# Reading a loop-built site on a phage tail protein, one substitution at a time

The target is a phage tail protein from Variovorax, and the sequence shown may be only one domain of it. The binder is a 93-residue helical miniprotein.

Target sequence: MAITLSLAGTKLDLPNDLIWTNELTWSPISQRAGYSIEGALIVDRFKRLSGRPITLVGNEKRSWTRRSVLQSLQAWAALENDPVFSLNLRGTVYQVIFDLGQEGTNAVVGEPVFPFDELQPEDPYCSVELRFLEY

Starting binder sequence: GRREEARERLIDTFLIAYENEDNLDMFFEFIINFAKKEGDPNVERFKRLHEYSKKLRRQGVSAEEAVRRLEREKPERWEAMVDGFREMMERRR

Predicted complex (target, then binder):
């Protein structure tokens, strides 16, 4: 089943076997609990309205991606107008931004399969990681 | 020698790429596109190897057995691909 990322009618096809590694590691509810001096339970809850992480991961043998696709993703992640992308993840569409982290960590990672001196747009890359936040 | 190194690397990479049909397509397309740019007369042989490799994979043949079958059943095409891969490695060092 296909995985695609779209911006303004332009679509990039992503490897269809990427793994969503953090699908079940996030809750919209933030909770803090403690006890009063009298011993009564006190619970504060806060609902997060957005920011669910979506991290798609390959490995050395999975989800090879052409260099040109990774370069396009990197260019999209660097756009200054802060666009929101449509991620179609196997039939479910999420509105996402790239997750650059607090220090501007690269949201698009990969290694060339063949470590040639002069890499070409069609060269395969492996160990791909794509980091998004649902917006 | 260099041909033996190229054969070993071709096999190692094929074994990895074979695990996923899209990777296998990318692997062969990478080699075929280089061969086309260089005017290699064996481009059609590489395309036939690509299609046979996909057939074997779809039949459930293991990666290691697929290499053995390519070497045994399609030796002229396979050896041409070893030579083409060696040329690519030398040209793109």
């Amino acid at each position: 089943m296909a995985i695609t990322l779209s911006l303004a009618g332009t679509k990039l096809d992503l490897p269809n076997d990427l793994i969503w590694t953090n699908e079940l590691t996030w809750s919209p509810i933030s909770q803090r609990a403690g006890y009063s001096i009298e011993g009564a339970l006190i619970v504060d809850r806060f609902k997060r309205l957005s920011g669910r992480p979506i991290t798609l991961v390959g490995n050395e043998k999975r989800s090879w991606t052409r260099r040109s696709v990774l370069q396009s993703l990197q260019a999209w992640a660097a756009l200054e107008n802060d666009p929101v992308f449509s991620l179609n993840l196997r039939g479910t569409v999420y509105q996402v931004i790239f997750d650059l982290g607090q220090e501007g960590t690269n949201a698009v990672v990969g290694e060339p399969v063949f470590p040639f001196d002069e890499l070409q747009p069609e060269d395969p890359y492996c160990s791909v990681e794509l980091r998004f936040l649902e917006y | 020698g260099r041909r033996e190194e190229a054969r070993e690397r071709l096999i190692d990479t094929f074994l990895i790429a074979y695990e996923n049909e899209d990777n296998l397509d990318m692997f062969f397309e990478f080699i075929i596109n280089f061969a086309k740019k260089e005017g290699d007369p064996n481009v059609e042989r590489f395309k036939r190897l690509h299609e046979y490799s996909k057939k074997l994979r779809r039949q459930g043949v293991s990666a290691e057995e697929a290499v053995r079958r390519l070497e045994r059943e399609k030796p002229e095409r396979w050896e041409a691909m070893v030579d083409g891969f060696r040329e690519m490695m030398e040209r793109r060092r």

The site is made of target loops: P15 to D17, E60 to R66, and a stretch from F114 to P124. It mixes exposed aromatics (W64, F114, F116) with charges of both signs (K61, R62 and R66; D17, E118, E122 and D123). At the start, the binder's helix 2 covers much of W64 and the F114/F116 area, helix 1 adds contacts to W64, K61 and F114, and R92 on helix 5 reaches D123. The structures are computed, and the effects on binding are presumably sensible guesses by a prediction model; nothing here is measured.

Each mutant below is compared with the baseline, meaning the best design so far.

## F30W

What happens when F30, on the binder's helix 2, becomes tryptophan? The phenylalanine sits against the target's F114, F116, D123 and P124.

Result: the mutant is predicted to bind more tightly, and it becomes the baseline. W30 keeps F114, F116 and P124, adds contact with E122, and hydrogen-bonds to D123. A likely reason is that tryptophan offers a larger aromatic surface plus a polar group.

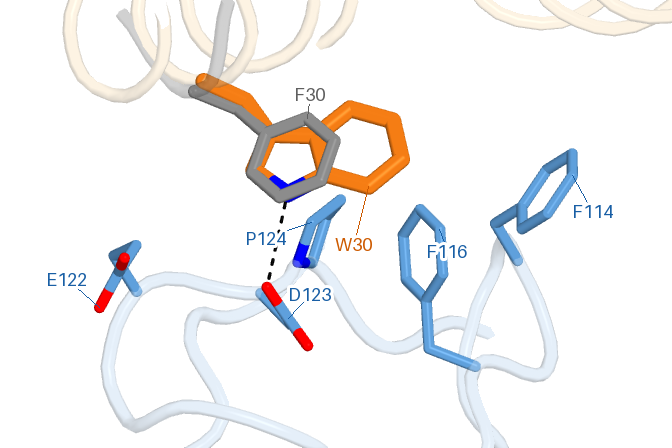
F30W, with the old side chain in gray, the new one in orange, and the target's F114, F116, E122, D123 and P124 in blue. Dashes in these pictures mark polar contacts in a single prediction; some don't hold up in repeat predictions, and the text doesn't count them.

## G1S, I31H and F85H

Can the binder take G1S, I31H and F85H together? G1 and I31 have no steady contact with the target, while F85 on helix 5 rests on the target's F114.

Result: computed binding goes down, and the baseline stays. S1 and H31 still have no steady contact, and H85 makes only slight contact with F114. Histidine is smaller and more polar than phenylalanine, which probably suits F114 less well, though the trio does not isolate it.

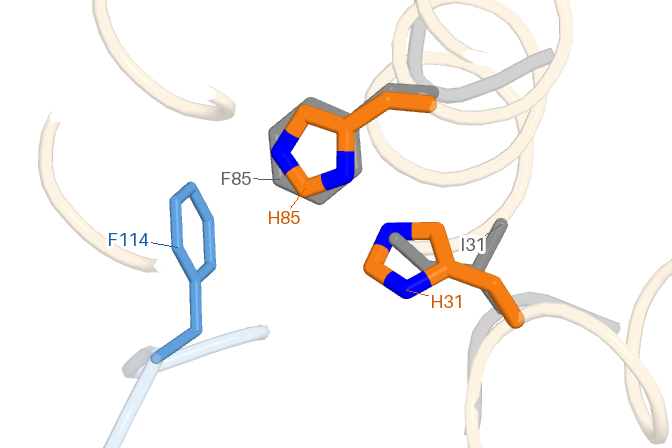
F85H and I31H, drawn with the target's F114.

## R9Q, N23S and M26L

What do R9Q, N23S and M26L do as a set? R9 on helix 1 lies against the target's F114. On helix 2, N23 contacts W64 and hydrogen-bonds to the backbone of K61 and W64, while M26 covers W64, T65, R66 and P124.

Result: the mutant is predicted to bind better, and all three substitutions join the baseline. Q9 and L26 keep their partners' contacts, but S23 only brushes S63 and W64. Nearby, T13 now meets W64 and F114, and N20 hydrogen-bonds to N16. Those gains may contribute; the changed positions themselves do not explain the result.

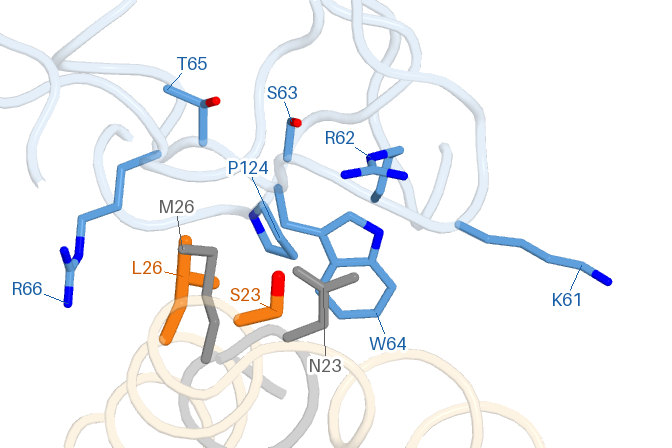
M26L and N23S, with the target's K61, R62, S63, W64, T65, R66 and P124.

## S23N, W30Y and E79D

What if S23N, W30Y and E79D arrive together? In the baseline S23 touches S63 and W64 lightly, W30 covers F114, F116, E122 and P124 and hydrogen-bonds to D123, and E79 on helix 5 has no steady contact.

Result: the mutant is predicted to bind more weakly, so the baseline is unchanged. N23 recovers its hydrogen bonds to the backbone of K61 and W64, and Y30 keeps the one to D123 but loses F116. Tyrosine's smaller aromatic surface may be part of the cost, though the substitutions are not separated.

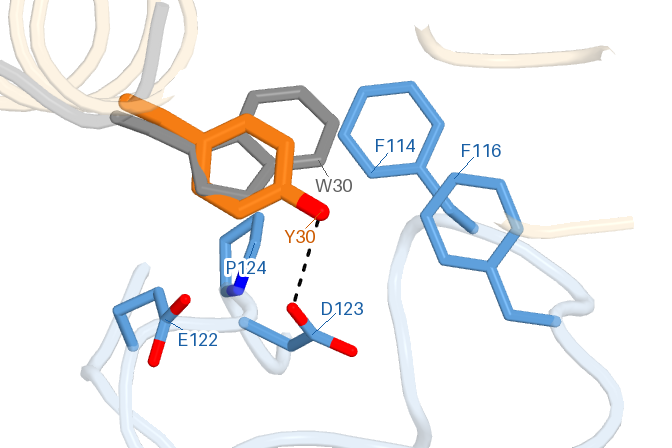
W30Y, with the target's F114, F116, E122, D123 and P124.

## R92I

How much rests on R92, near the end of helix 5? It lies against the target's F116 and Q120, hydrogen-bonds to the backbone of E118 and forms a salt bridge with D123. Isoleucine replaces it here, alone.

Result: computed binding goes down sharply, and the baseline stays. The model no longer places the binder with confidence, so new contacts cannot be read. Isoleucine has no charge to pair with D123, which is the likely reason.

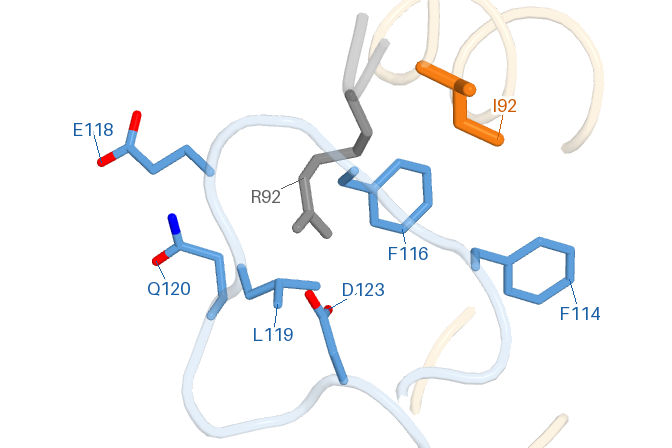
R92I laid onto the earlier design's pose, with the target's F114, F116, E118, L119, Q120 and D123.

## L26F, F85L and R93Q

Do L26F, F85L and R93Q change the picture? L26 covers W64, T65, R66 and P124, F85 touches F114 slightly, and R93, in the terminal loop, pairs backbone to backbone with D117.

Result: predicted binding is about level, and the baseline stays. F26 meets the same target residues, L85 sits more firmly on F114, and Q93 makes only faint contact with D117 and E118. Gains and losses may simply offset each other.

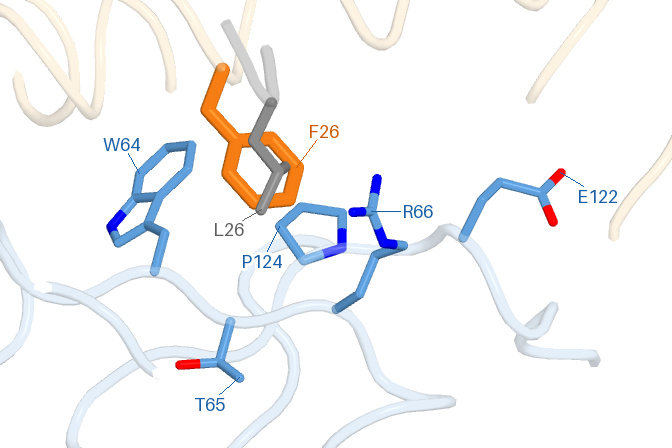
L26F, with the target's W64, T65, R66, E122 and P124.

## L26R

What does position 26 make of a positive charge? L26 covers W64, T65, R66 and P124, and arginine now takes its place as the only substitution.

Result: the mutant is predicted to bind much more weakly, and the baseline stays. No dependable placement emerges, so its contacts are unknown. A plausible cause is that a long, charged side chain replaces an apolar one close to the target's own positive R66.

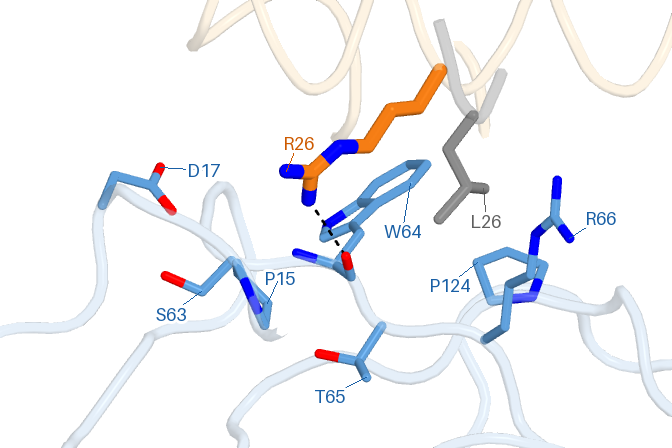
L26R, with the target's P15, D17, S63, W64, T65, R66 and P124.

## F34Q

Would a polar side chain help at F34, a helix 2 residue with no steady target contact? This mutant carries F34Q alone.

Result: predicted binding is essentially unchanged, and the baseline stays. Q34 hydrogen-bonds to Q120 and E122, and R92 gains a hydrogen bond to Q120, while N20 loses its bond to N16. The loss may offset the gains: new hydrogen bonds do not guarantee better predicted binding.

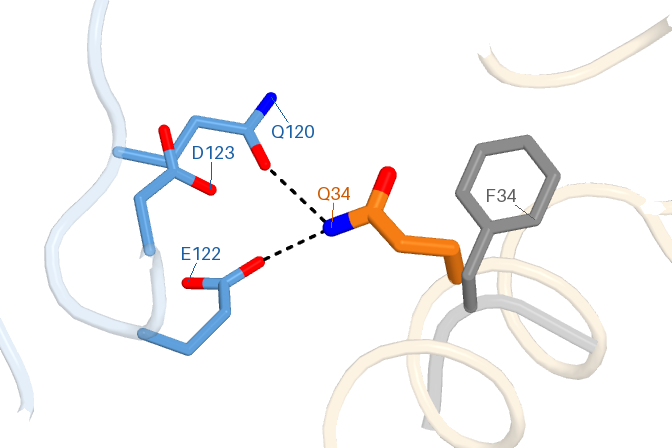
F34Q, with the target's Q120, E122 and D123.

## L26M, E29D and F85H

What follows from L26M, E29D and F85H? L26 covers W64, T65, R66 and P124, E29 on helix 2 forms a salt bridge with R66, and F85 grazes F114.

Result: this combination is predicted to impair binding severely, and the baseline stays. M26 keeps the same neighbors, D29 hardly reaches R66, and H85 does rest on F114. T13 and I16 lose W64. These contacts do not clearly account for so large a drop, and no single substitution can be blamed.

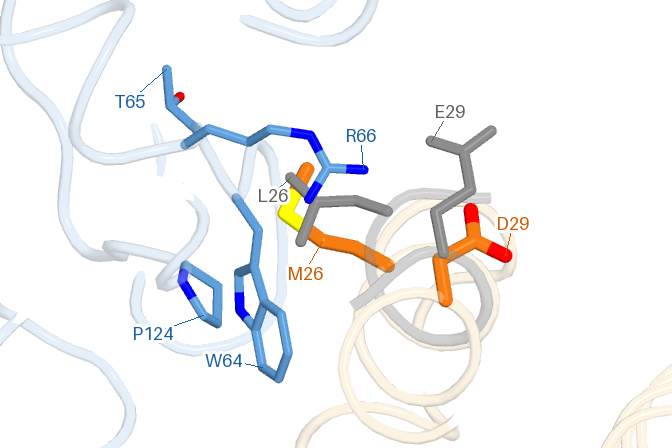
L26M and E29D, with the target's W64, T65, R66 and P124.

## D22E, L26F and K37E

How do D22E, L26F and K37E fare, all on helix 2? D22 hydrogen-bonds to N16, L26 covers W64, T65, R66 and P124, and K37 forms a salt bridge with E122.

Result: computed binding goes down, and the baseline stays. F26 keeps its neighbors, but E22 lies near D17 and E37 near E122, placing negative beside negative. Repulsion is a reasonable inference, with the shares unknown.

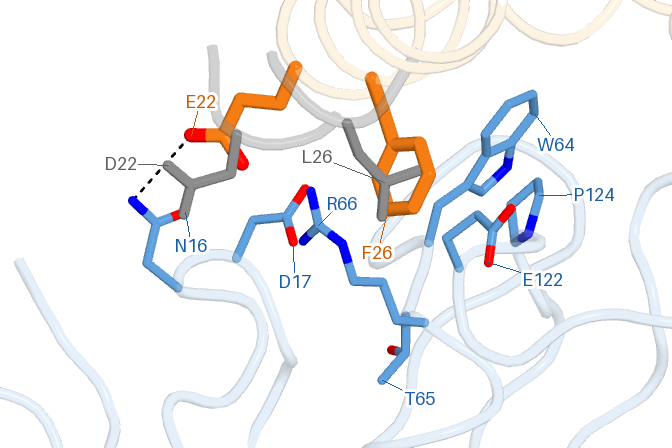
L26F and D22E, with the target's N16, D17, W64, T65, R66, E122 and P124.

## R93S

Does the side chain of R93 matter? The residue's link to the target is a backbone-to-backbone hydrogen bond with D117, and serine now replaces it alone.

Result: predicted binding hardly moves, and the baseline stays. S93 loses that bond and only skims F116. The arginine side chain seems dispensable here, perhaps because it had no steady contact of its own.

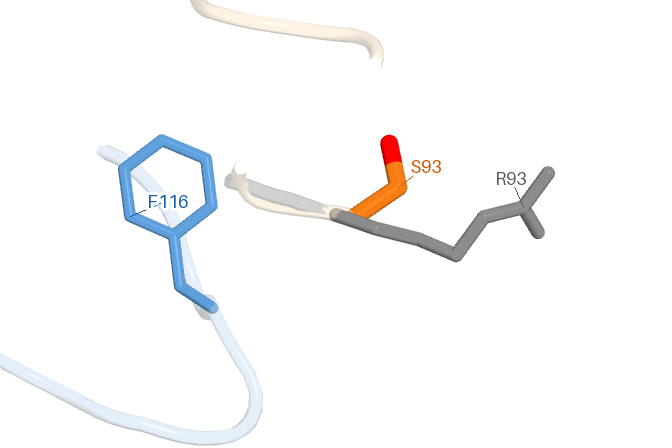
R93S, with the target's F116.

## D22S, E29A and F85W

What do D22S, E29A and F85W do together? D22 hydrogen-bonds to N16, E29 holds its salt bridge with R66, and F85 touches F114 lightly.

Result: the mutant is predicted to bind more tightly, and all three substitutions enter the baseline. S22 hydrogen-bonds to D17 and to the backbone of S63, W85 settles on F114, and A29 has little contact with R66. Tryptophan's larger aromatic surface probably helps at F114, but the trio does not divide the credit.

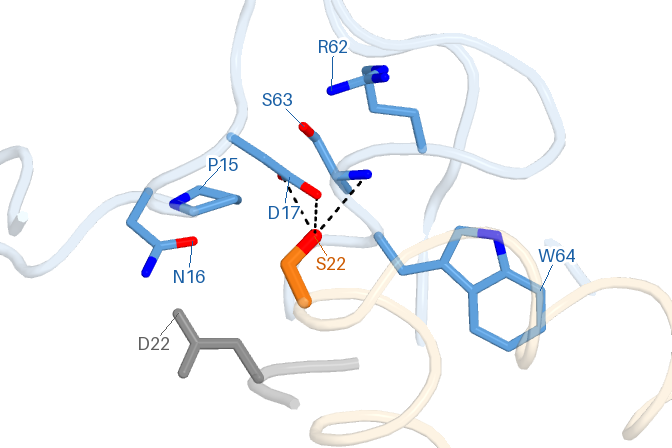
D22S, with the target's P15, N16, D17, R62, S63 and W64.

## W85H

Is tryptophan at 85 replaceable by histidine? W85 rests on F114, and this time nothing else changes.

Result: the mutant is predicted to bind far more weakly, and the baseline stays. H85 has no steady contact, M89 loses F114, and S23 loses hydrogen bonds to the backbone of S63 and W64. Histidine's smaller, more polar ring is the likely cause.

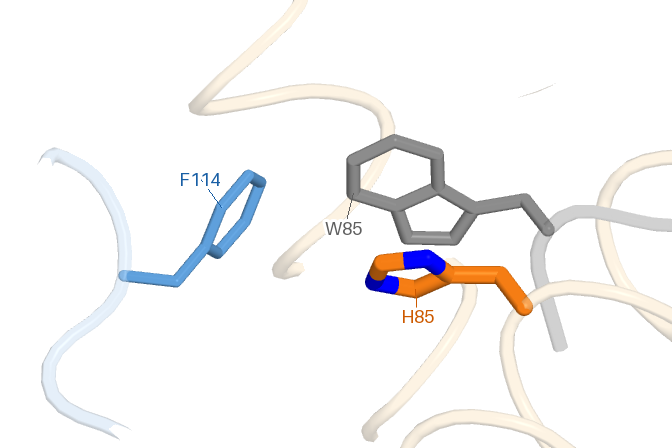
W85H, with the target's F114.

## S22D, R77H and W85H

What if W85H returns alongside S22D and R77H? S22 hydrogen-bonds to D17 and to the backbone of S63, R77 on helix 5 has no steady contact, and W85 rests on F114.

Result: computed binding falls steeply, and the baseline stays. The placement is too uncertain to read contacts. W85H alone already predicts a large loss, so this mutant says little about the other two.

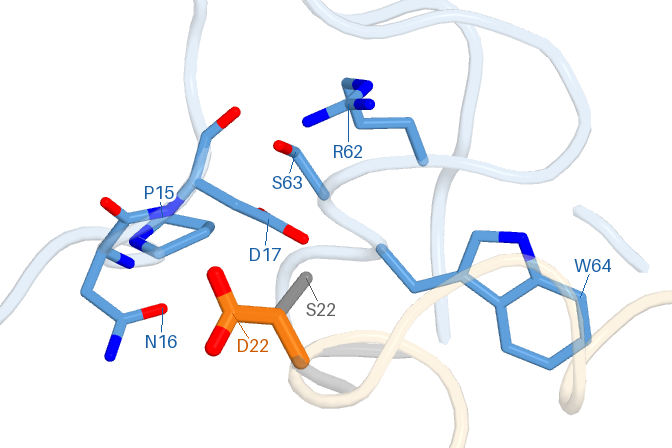
S22D laid onto the earlier design's pose, with the target's P15, N16, D17, R62, S63 and W64.

## S22D

And S22D by itself? The serine hydrogen-bonds to D17 and to the backbone of S63.

Result: the mutant is predicted to bind far more weakly, and the baseline stays. Again the model finds no trustworthy placement. Aspartate brings a negative charge near the target's negative D17, so repulsion is likely. Earlier baselines did carry D22, however, so the penalty seems to depend on the surrounding sequence.

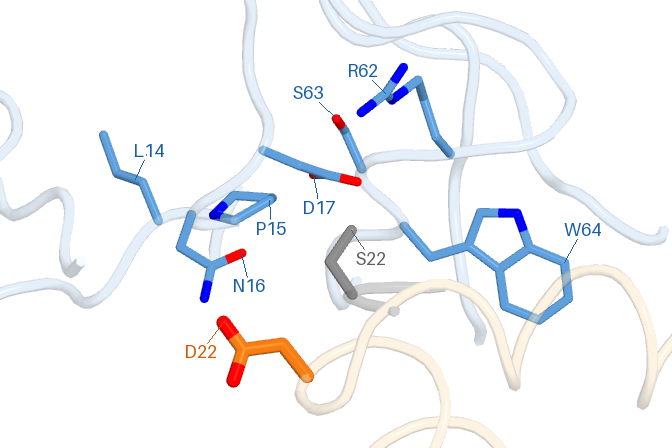
S22D, with the target's L14, P15, N16, D17, R62, S63 and W64.

## I16A, I31H and W85H

What happens with I16A, I31H and W85H? I16 on helix 1 rests on K61, I31 has no steady contact, and W85 covers F114.

Result: the mutant is predicted to bind much worse, and the baseline stays. A16 has only slight contact with K61 and W64, H31 has none that is steady, and H85 still touches F114. W85H alone could account for the loss; the cost of the smaller A16 remains unknown.

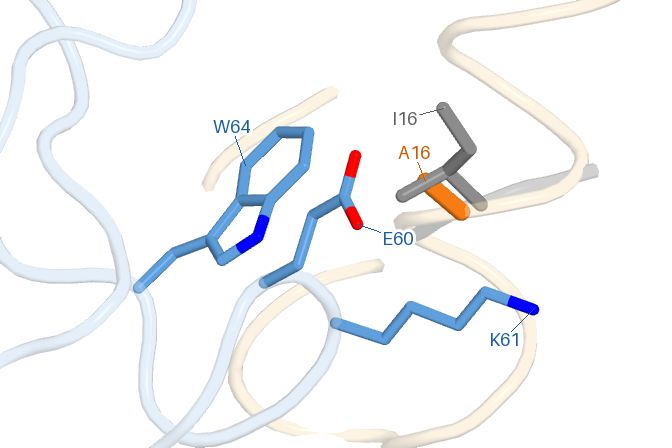
I16A, with the target's E60, K61 and W64.

## Q9E, N33L and R92Y

Can Q9E, N33L and R92Y work together? Q9 lies on F114, N33 on helix 2 makes faint contact with R66, and R92 touches F116 and Q120, bonds to the backbone of E118 and pairs with D123.

Result: these substitutions are predicted to impair binding badly, and the baseline stays. E9 shifts to slight contact with P115, and L33 meets E122. Y92 keeps F116 and Q120 but loses the salt bridge with D123, which an uncharged side chain cannot form. That loss probably matters, as one of several changes.

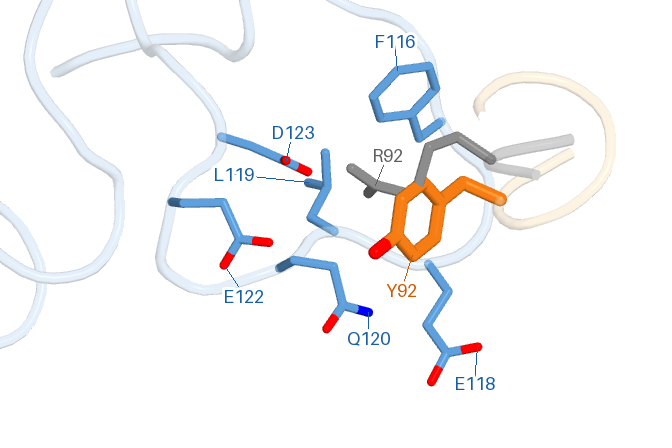
R92Y, with the target's F116, E118, L119, Q120, E122 and D123.

## E21M, L26F and M89W

What about E21M, L26F and M89W? E21 on helix 2 touches D17 faintly, L26 covers W64, T65, R66 and P124, and M89 on helix 5 lies on F114 and F116.

Result: computed binding drops a long way, and the baseline stays. F26 and W89 keep the same target neighbors, and M21 has no steady contact. S22 and S23 lose hydrogen bonds to the target's backbone, which may contribute, but the contacts do not fully explain the size of the drop.

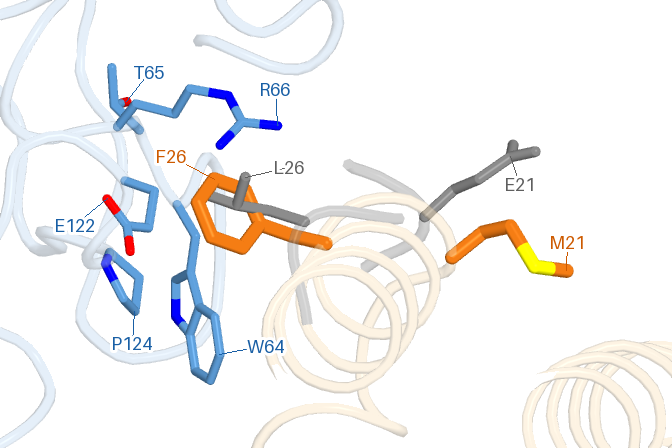
L26F and E21M, with the target's W64, T65, R66, E122 and P124.

## The final design

The best design is the mutant that brings in D22S, E29A and F85W on top of F30W, R9Q, N23S and M26L. It is predicted to bind far more tightly than the starting design.

Final binder sequence: GRREEAREQLIDTFLIAYENESSLDLFFAWIINFAKKEGDPNVERFKRLHEYSKKLRRQGVSAEEAVRRLEREKPERWEAMVDGWREMMERRR

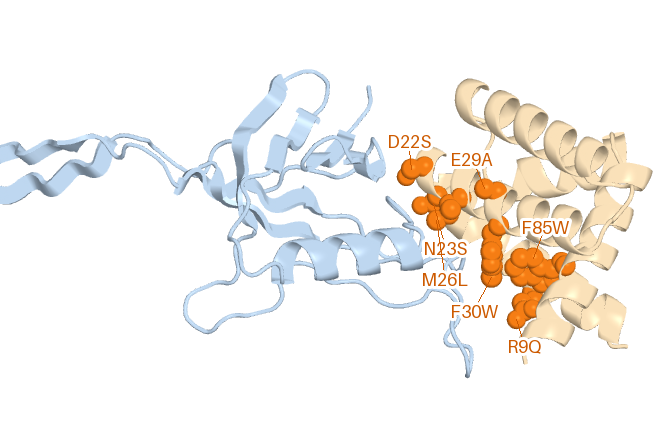
The whole final complex, with the target in pale blue, the binder in pale orange, and the side chains that differ from the start as orange spheres.

## What this target wants from a binder

The predictions favor large aromatics over the target's F114 and F116 region. At position 30, tryptophan alone improves on phenylalanine; at 85, swapping tryptophan for histidine alone is very costly. Position 26, facing W64, T65, R66 and P124, favors an apolar side chain: leucine serves in the final design, arginine alone fails badly, and phenylalanine and methionine appear only in mixed sets with no predicted gain.

Charge needs matching. Keep arginine at 92, beside D123; isoleucine alone is very costly, and tyrosine fares badly in company. Lysine at 37 suits E122, although its reversal to glutamate is tested only alongside other changes. Near D17, the final design favors a small, neutral serine at 22, and aspartate there is strongly disfavored.

Some positions are forgiving: 93 accepts serine with little predicted change, and 34 accepts glutamine. The salt bridge from E29 to R66 also appears expendable, since alanine sits there in the best design. What to avoid, then, is negative charge beside D17 or E122, positive charge at 26, and the loss of aromatic cover on F114.